Side-chain changes in a minibinder against a lipocalin-like protein

The starting design is a 71-residue minibinder that lays its second helix against a lipocalin-like domain-containing protein from Cyclobacteriaceae. All structures and binding outcomes here are computed predictions, not laboratory measurements.

Target sequence: MQKIFWKLSLLAIVMLGFQSCGGDKPAPDPPKTPEQIATEALTGTGTLSWSISNGGSVTRDGRDVTDLYSTFELILNSGSSKTFTARNSNDLFDASGNWSFAGTNFDKIQLTGTKPAAGREISFTQTGTNLRLTLTIPAPGARQEGTLAIAGNYTFNLIKK

Starting binder sequence: SSEAELRARLAELQRQLVEYQAREKRLKGEIEPYKDQPGSPEYRRLNDELFYAVIRIQRLKRQIKEIRAAL

Predicted complex (target, then binder):
């Protein structure tokens, strides 16, 4: 009886040692950080294009303005640098520049440039094939001209291309 | 597109630009009495119309520039 228990104990140790010693298979990837998860939501494996086609929409102050943005495209890149390209935004966005996370929760971005959206915090939610962006363009001060008409609260519901 | 097709498209875009520029000018005049009443139905309607006119003008100017460059 003692010899059988000793042999079963050695077999259990070997079986545990074999399972613990997984040297012939790749190590599991480390857990992704919140930033990595958010970056992959926006850029996939490095680049994603987000557009209005196939069910996207744009509202301004709750009014549907999708027809003015029907050919809008936002391309977000990750890699050595975070870059964007925007097409057909009616000059709301710069045509290209850098993006970065704003705040500490990885749920907002900001863009470089000189157009109205540049430097604004853009809140985002990504689910499935959808990317929702929200941003506010403030009304100009009393001495500023030509921007009152574009002021407002914008919501972009974009579809992965 | 043939050159004739591009010139016809250019003429239509130029006609629309004049129309929307006139609309923008009219709307700027019409909204002025309501500038201190941004919550009023009159201001909201006029501001929405002005937004559409401004964006249409920007798009028309870009499209005209592109066709002129192709001719």
């Amino acid at each position: 009886m003692q010899k059988i228990f000793w042999k079963l104990s050695l077999l259990a140790i070997v079986m545990l040692g074999f399972q613990s010693c997984g040297g012939d298979k790749p190590a599991p990837d480390p857990p992704k950080t919140p930033e990595q998860i958010a970056t992959e939501a926006l850029t996939g494996t490095g680049t994603l294009s987000w557009s209005i086609s196939n069910g996207g929409s744009v509202t301004r102050d709750g009014r549907d303005v999708t027809d003015l943005y029907s050919t809008f495209e936002l391309i977000l890149n990750s890699g050595s640098s975070k870059t964007f390209t925007a097409r057909n935004s009616n000059d709301l966005f710069d045509a290209s520049g850098n993006w970065s996370f704003a705040g500490t929760n990885f749920d907002k971005i900001q863009l470089t440039g000189t157009k109205p959206a540049a430097g604004r915090e853009i809140s985002f939610t990504q689910t499935g094939t959808n990317l929702r962006l929200t941003l506010t363009i403030p009304a100009p001060g009393a001495r500023q001209e030509g921007t009152l008409a574009i002021a407002g609260n914008y919501t972009f519901n974009l579809i992965k291309k | 597109s043939s050159e004739a097709e591009l010139r016809a498209r250019l003429a239509e875009l130029q006609r629309q630009l004049v129309e929307y520029q006139a609309r923008e000018k009219r709307l700027k005049g019409e909204i002025e009495p309501y500038k201190d009443q941004p919550g009023s139905p009159e201001y909201r309607r006029l501001n929405d119309e002005l937004f559409y006119a401004v964006i249409r003008i920007q798009r028309l100017k870009r499209q005209i520039k592109e066709i002129r460059a192709a001719l």

The binder's Phe51 nestles among target Arg60, Val65, Leu68, Ile150 and Tyr154, while its Leu50 and Val54 cover target Ala149. Binder Tyr52, Ile55 and Arg56 surround target Leu68, and binder Ile55 and Arg59 rest against target Asn90. Salt bridges join binder Asp48 to target Arg60 and Arg63, and binder Arg56 to target Asp67. Each round alters the running best, initially this design.

Q: In round 1, is changing binder Gln58 to Arg predicted to be affinity-enhancing, affinity-reducing or affinity-neutral?

A: Affinity-neutral, as predicted values go, so the starting design stays. Gln58 only grazes target Asn90, whereas Arg hydrogen-bonds to that loop residue's backbone. The cost of ordering a long, flexible side chain may cancel the gain.

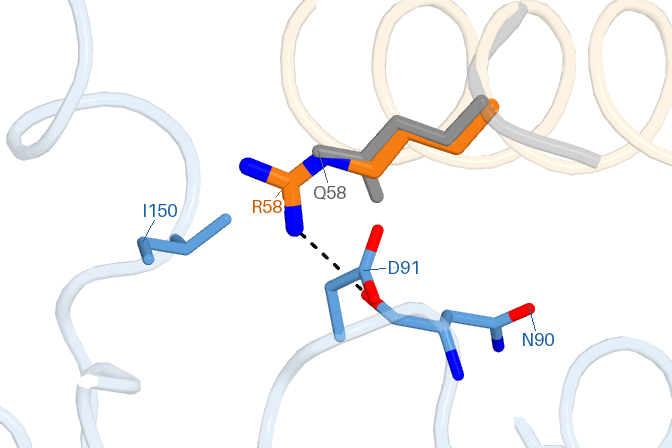
Gln58 to Arg beside target Asn90, Asp91 and Ile150, with the old side chain gray, the new one orange and target residues blue. Dashes in these pictures mark polar contacts in a single prediction; a bond that most other predictions lack is treated as absent in the text.

Q: In round 2, is binder Arg59 to Phe expected to enhance or reduce affinity?

A: It is expected to reduce it, and is dropped. Arg59 lies against target Asn90, but the Phe variant cannot be placed reliably. A rigid aromatic ring may suit this polar spot poorly.

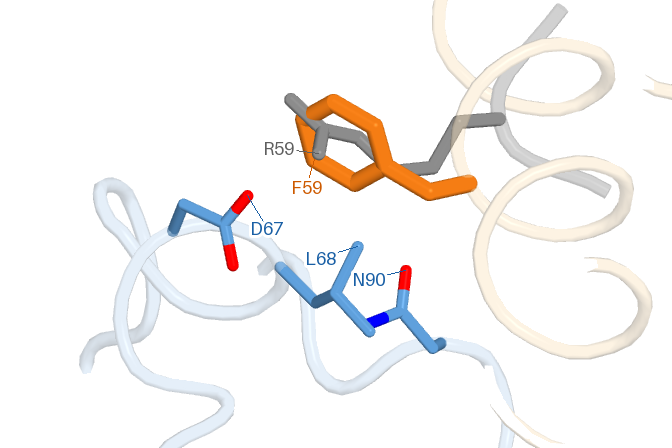
Arg59 to Phe, with target Asp67, Leu68 and Asn90.

Q: Hypothetically, would round 3's Arg59 to Gln make the binder worse or better at binding?

A: Better, by prediction, and this becomes the running best. Where Arg simply leans on target Asn90, Gln hydrogen-bonds to it and to the backbone of target Leu68. An amide can both donate and accept hydrogen bonds, which probably suits these partners. Elsewhere, binder Asn47 gains a hydrogen bond to target Arg60.

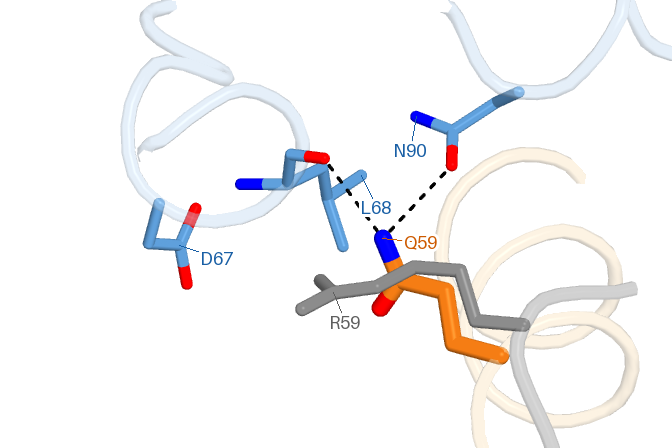
Arg59 to Gln, with target Asp67, Leu68 and Asn90.

Q: Does the round 4 binder, with Asn47 to Leu and Phe51 to Met, show enhanced binding?

A: No, predicted binding falls sharply, and neither change is kept. The pair removes the amide that bonds to target Arg60 and the ring that fills the mostly hydrophobic patch beside it. Either loss could matter, and the modelled placement is too uncertain to show new contacts.

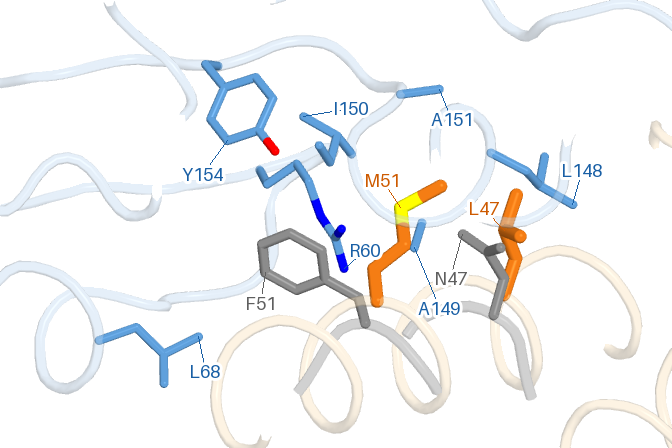
Asn47 to Leu and Phe51 to Met, with target residues including Arg60, Leu68, Ile150 and Tyr154.

Q: For round 5, how is the predicted affinity effect of binder Tyr52 to Arg plus Arg56 to Ile categorised?

A: Affinity-enhancing in the model, and both join the running best. Tyr52 hydrogen-bonds to target Asp67. Arg makes that a salt bridge, bonds to the backbone of target Asp64 and retains contact with target Leu68. Ile56 touches that leucine less than Arg56 does, and binder Asp48 loses its salt bridge to target Arg60. The new charge pair plausibly outweighs these losses, but neither change can be credited alone.

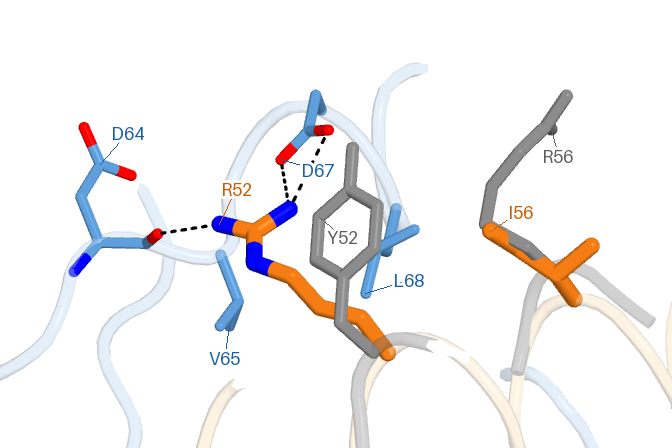
Tyr52 to Arg and Arg56 to Ile, with target Asp64, Val65, Asp67 and Leu68.

Q: In round 6, is binder Lys65 to Glu expected to raise or lower affinity?

A: It is expected to do neither, and Lys stays. Neither side chain makes lasting contact with the target, which probably explains why reversing the charge matters little.

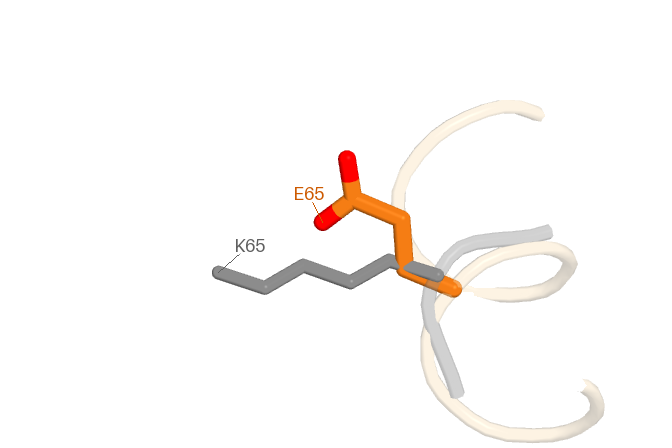
Lys65 to Glu, with no target residue near enough to draw.

Q: Would Arg52 to Met, in round 7, make the binder worse or better at binding?

A: Far worse, in the prediction, so Arg stays. Met still lies on target Leu68 but gives up the salt bridge to target Asp67 and the bond to the target's Asp64 backbone. Binder Asp48 regains its bridge to target Arg60 without rescuing the design. Hydrophobic contact alone appears insufficient at position 52.

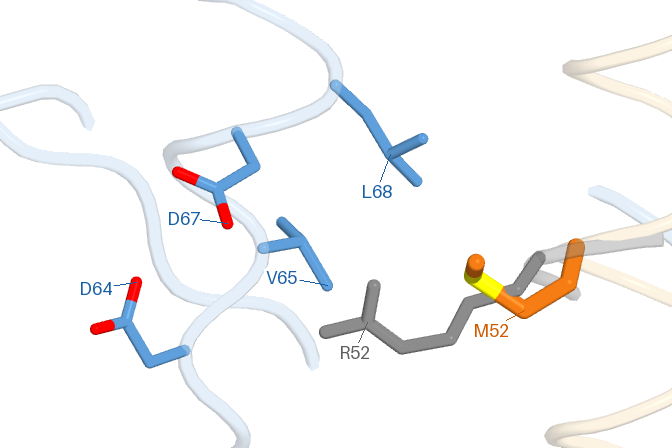
Arg52 to Met, with target Asp64, Val65, Asp67 and Leu68.

Q: Does combining binder Arg44 to Asp with Gln59 to Val enhance binding in round 8?

A: No, it reduces predicted binding, and both are dropped. Asp44 removes a positive charge near target Arg63 and makes a backbone hydrogen bond with that residue. Val59, however, only brushes target Asn90 and loses the hydrogen bonds to it and to target Leu68. That loss is the likelier cause, though the changes are not separated.

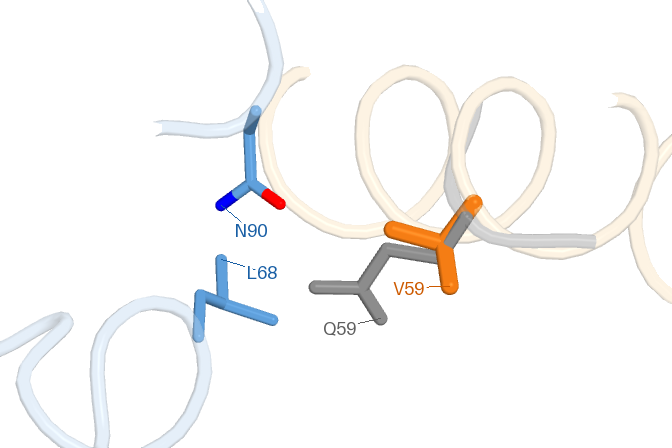
Gln59 to Val, with target Leu68 and Asn90.

Q: In round 9, does binder Asn47 to Gln plus Gln59 to Asn count as affinity-enhancing, affinity-reducing or affinity-neutral?

A: It is predicted to be strongly affinity-reducing, so the running best stands. The longer Gln47 loses the hydrogen bond to target Arg60. The shorter Asn59 still bonds to target Asn90 but no longer to the target's Leu68 backbone. Both remain amides, so reach seems to matter at one or both positions.

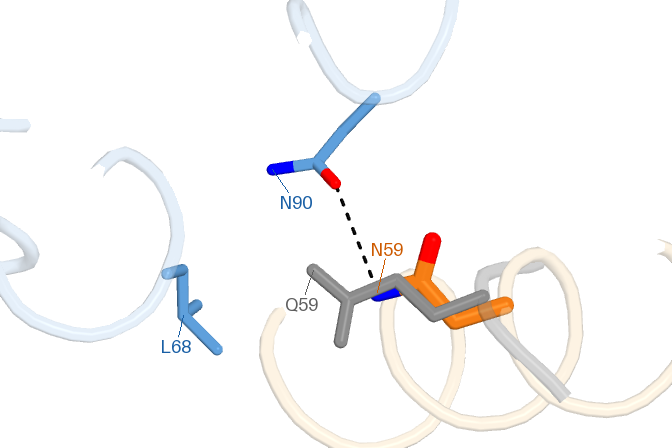
Gln59 to Asn, with target Leu68 and Asn90.

Q: In round 10, is binder Phe51 to Gln expected to enhance or reduce affinity?

A: It is expected to reduce it greatly, and Phe stays. Gln hydrogen-bonds to target Arg60 and the Ala151 backbone and touches Ala149, but abandons target Val65, Leu68, Ile150 and Tyr154. The binder shifts: its Ile56 settles on target Leu68, while its Asn47 and Arg52 lose their hydrogen bonds to target Arg60 and Asp64, respectively. New polar bonds apparently cannot replace a buried ring.

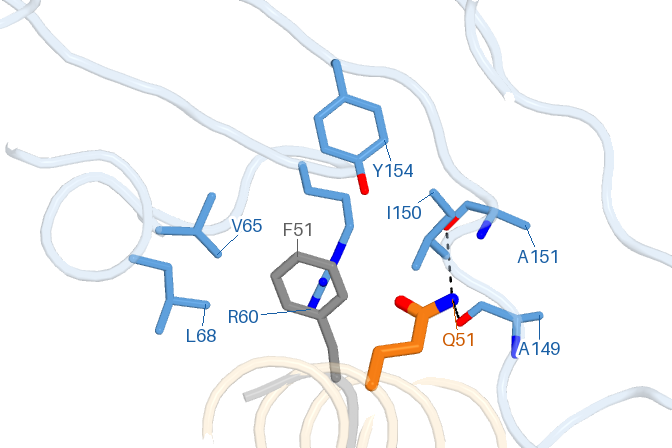
Phe51 to Gln, with target residues including Arg60, Leu68, Ala149 and Ala151.

Q: Hypothetically, would round 11's Gln58 to Ile leave the binder worse or better at binding?

A: Better, as computed, and it enters the running best. Gln58 scarcely meets target Asn90, whereas Ile fits against both Asn90 and Asp91. Even polar loop residues offer carbon surface, which a compact, branched side chain may cover well.

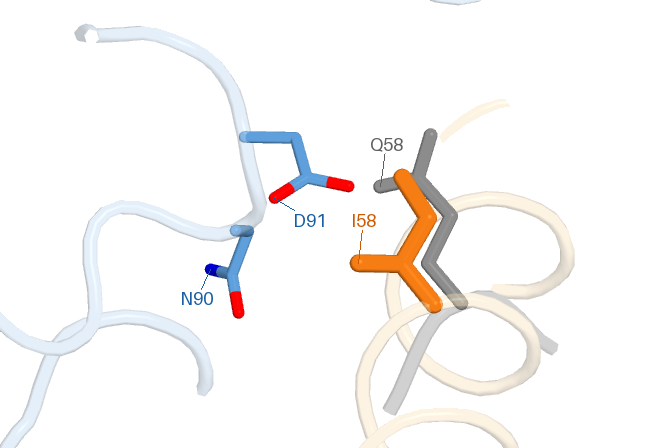
Gln58 to Ile, with target Asn90 and Asp91.

Q: With Ile58 in place, does binder Phe51 to Gln enhance binding in round 12?

A: No, modelled binding is again much weaker, and the change is dropped. Gln bonds to target Arg60 and lies against it and Ala149, but the ring's broad hydrophobic contact is gone. Binder Asn47 also loses its bond to target Arg60. The repeat supports the ring's role as an anchor.

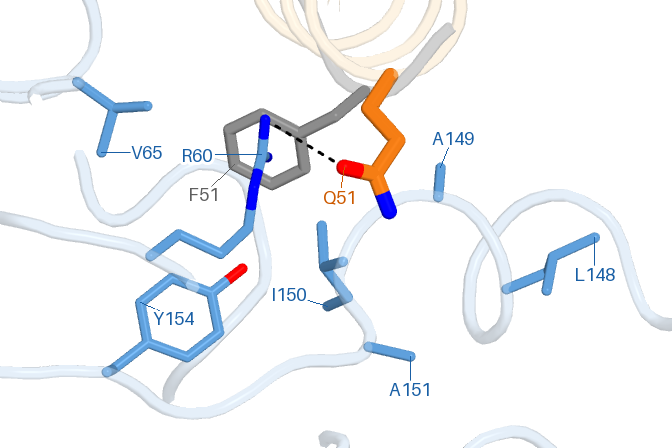
Phe51 to Gln, with target residues including Arg60, Val65, Ala149 and Tyr154.

Q: In round 13, is binder Leu50 to Val plus Ile58 to Val best classed as enhancing, reducing or neutral?

A: Neutral for predicted affinity, so neither is carried forward. Val50 largely withdraws from target Ala149, Val58 preserves the contacts with target Asn90 and Asp91, and binder Asp48 gains a salt bridge to target Arg63. A smaller branched residue seems adequate at 58, although opposing effects could be cancelling.

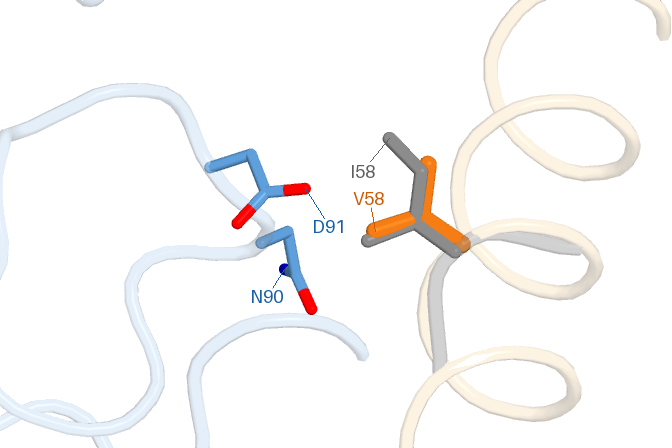
Ile58 to Val, with target Asn90 and Asp91.

Q: In round 14, is binder Arg62 to Gly expected to strengthen or weaken binding?

A: Neither is expected, and Arg stays. It only skims target Asn88, and Gly has no persistent contact, so there is probably little to lose.

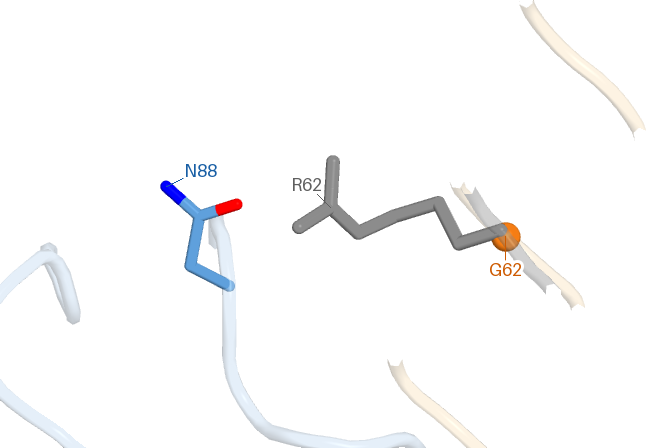
Arg62 to Gly, with target Asn88.

Q: Would Arg44 to Ile, in round 15, make the binder worse or better at binding?

A: Neither, by prediction, and the running best stands. Ile replaces a like charge near target Arg63 with direct contact, and binder Asp48 gains a salt bridge to that arginine. These favorable-looking contacts do not explain the unchanged outcome.

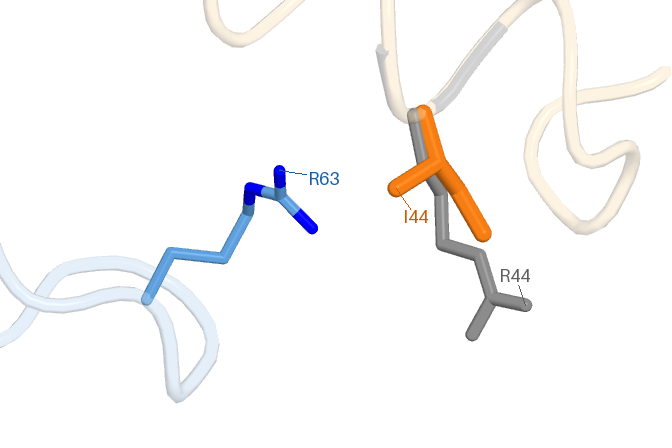
Arg44 to Ile, with target Arg63.

Q: Does binder Leu50 to Ile enhance binding in round 16?

A: No, predicted binding is essentially unaltered, and Leu stays. Leu rests on target Ala149 while Ile keeps no regular contact, suggesting that this interaction contributes little.

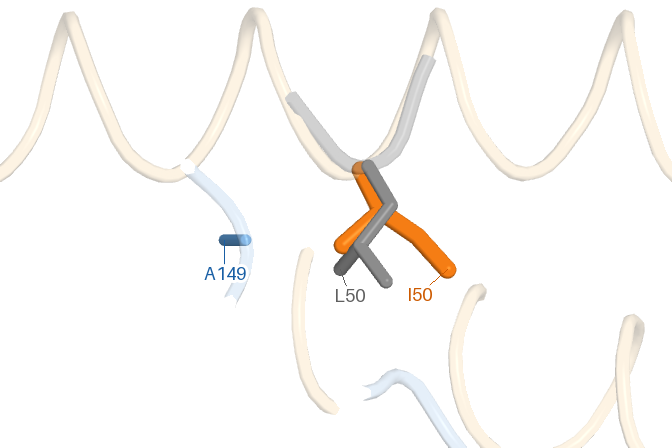
Leu50 to Ile, with target Ala149.

The overall best design carries Tyr52 to Arg, Arg56 to Ile, Gln58 to Ile and Arg59 to Gln. It is predicted to bind far better than the start, and its interface is modelled with confidence.

Final binder sequence: SSEAELRARLAELQRQLVEYQAREKRLKGEIEPYKDQPGSPEYRRLNDELFRAVIIIIQLKRQIKEIRAAL

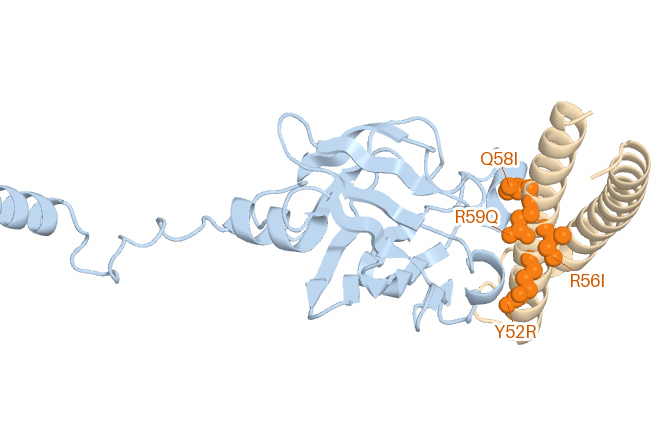
The whole final complex, with the target pale blue, the binder pale orange and side chains that differ from the start as orange spheres.

For this target, the predictions favor a helix anchored by Phe51 on the patch formed by target Arg60, Val65, Leu68, Ile150 and Tyr154. Around it they favor Arg at binder position 52 to pair with target Asp67, Gln at 59 to span target Asn90 and the Leu68 backbone, and a branched hydrophobic residue at 58 against target Asn90 and Asp91. Binder Asn47 bonds to target Arg60 and may be worth keeping, though it is never changed alone. Binder Asp48, Val54 and Ile55 also make contact but are untested, while positions 44, 50, 62 and 65 tolerate the single changes tried.

The predictions argue against a polar replacement for the binder's ring at 51, a purely hydrophobic side chain at 52, and an aromatic ring at 59. Less certainly, since the evidence comes from paired changes, they also disfavor shortening the side chain at 59.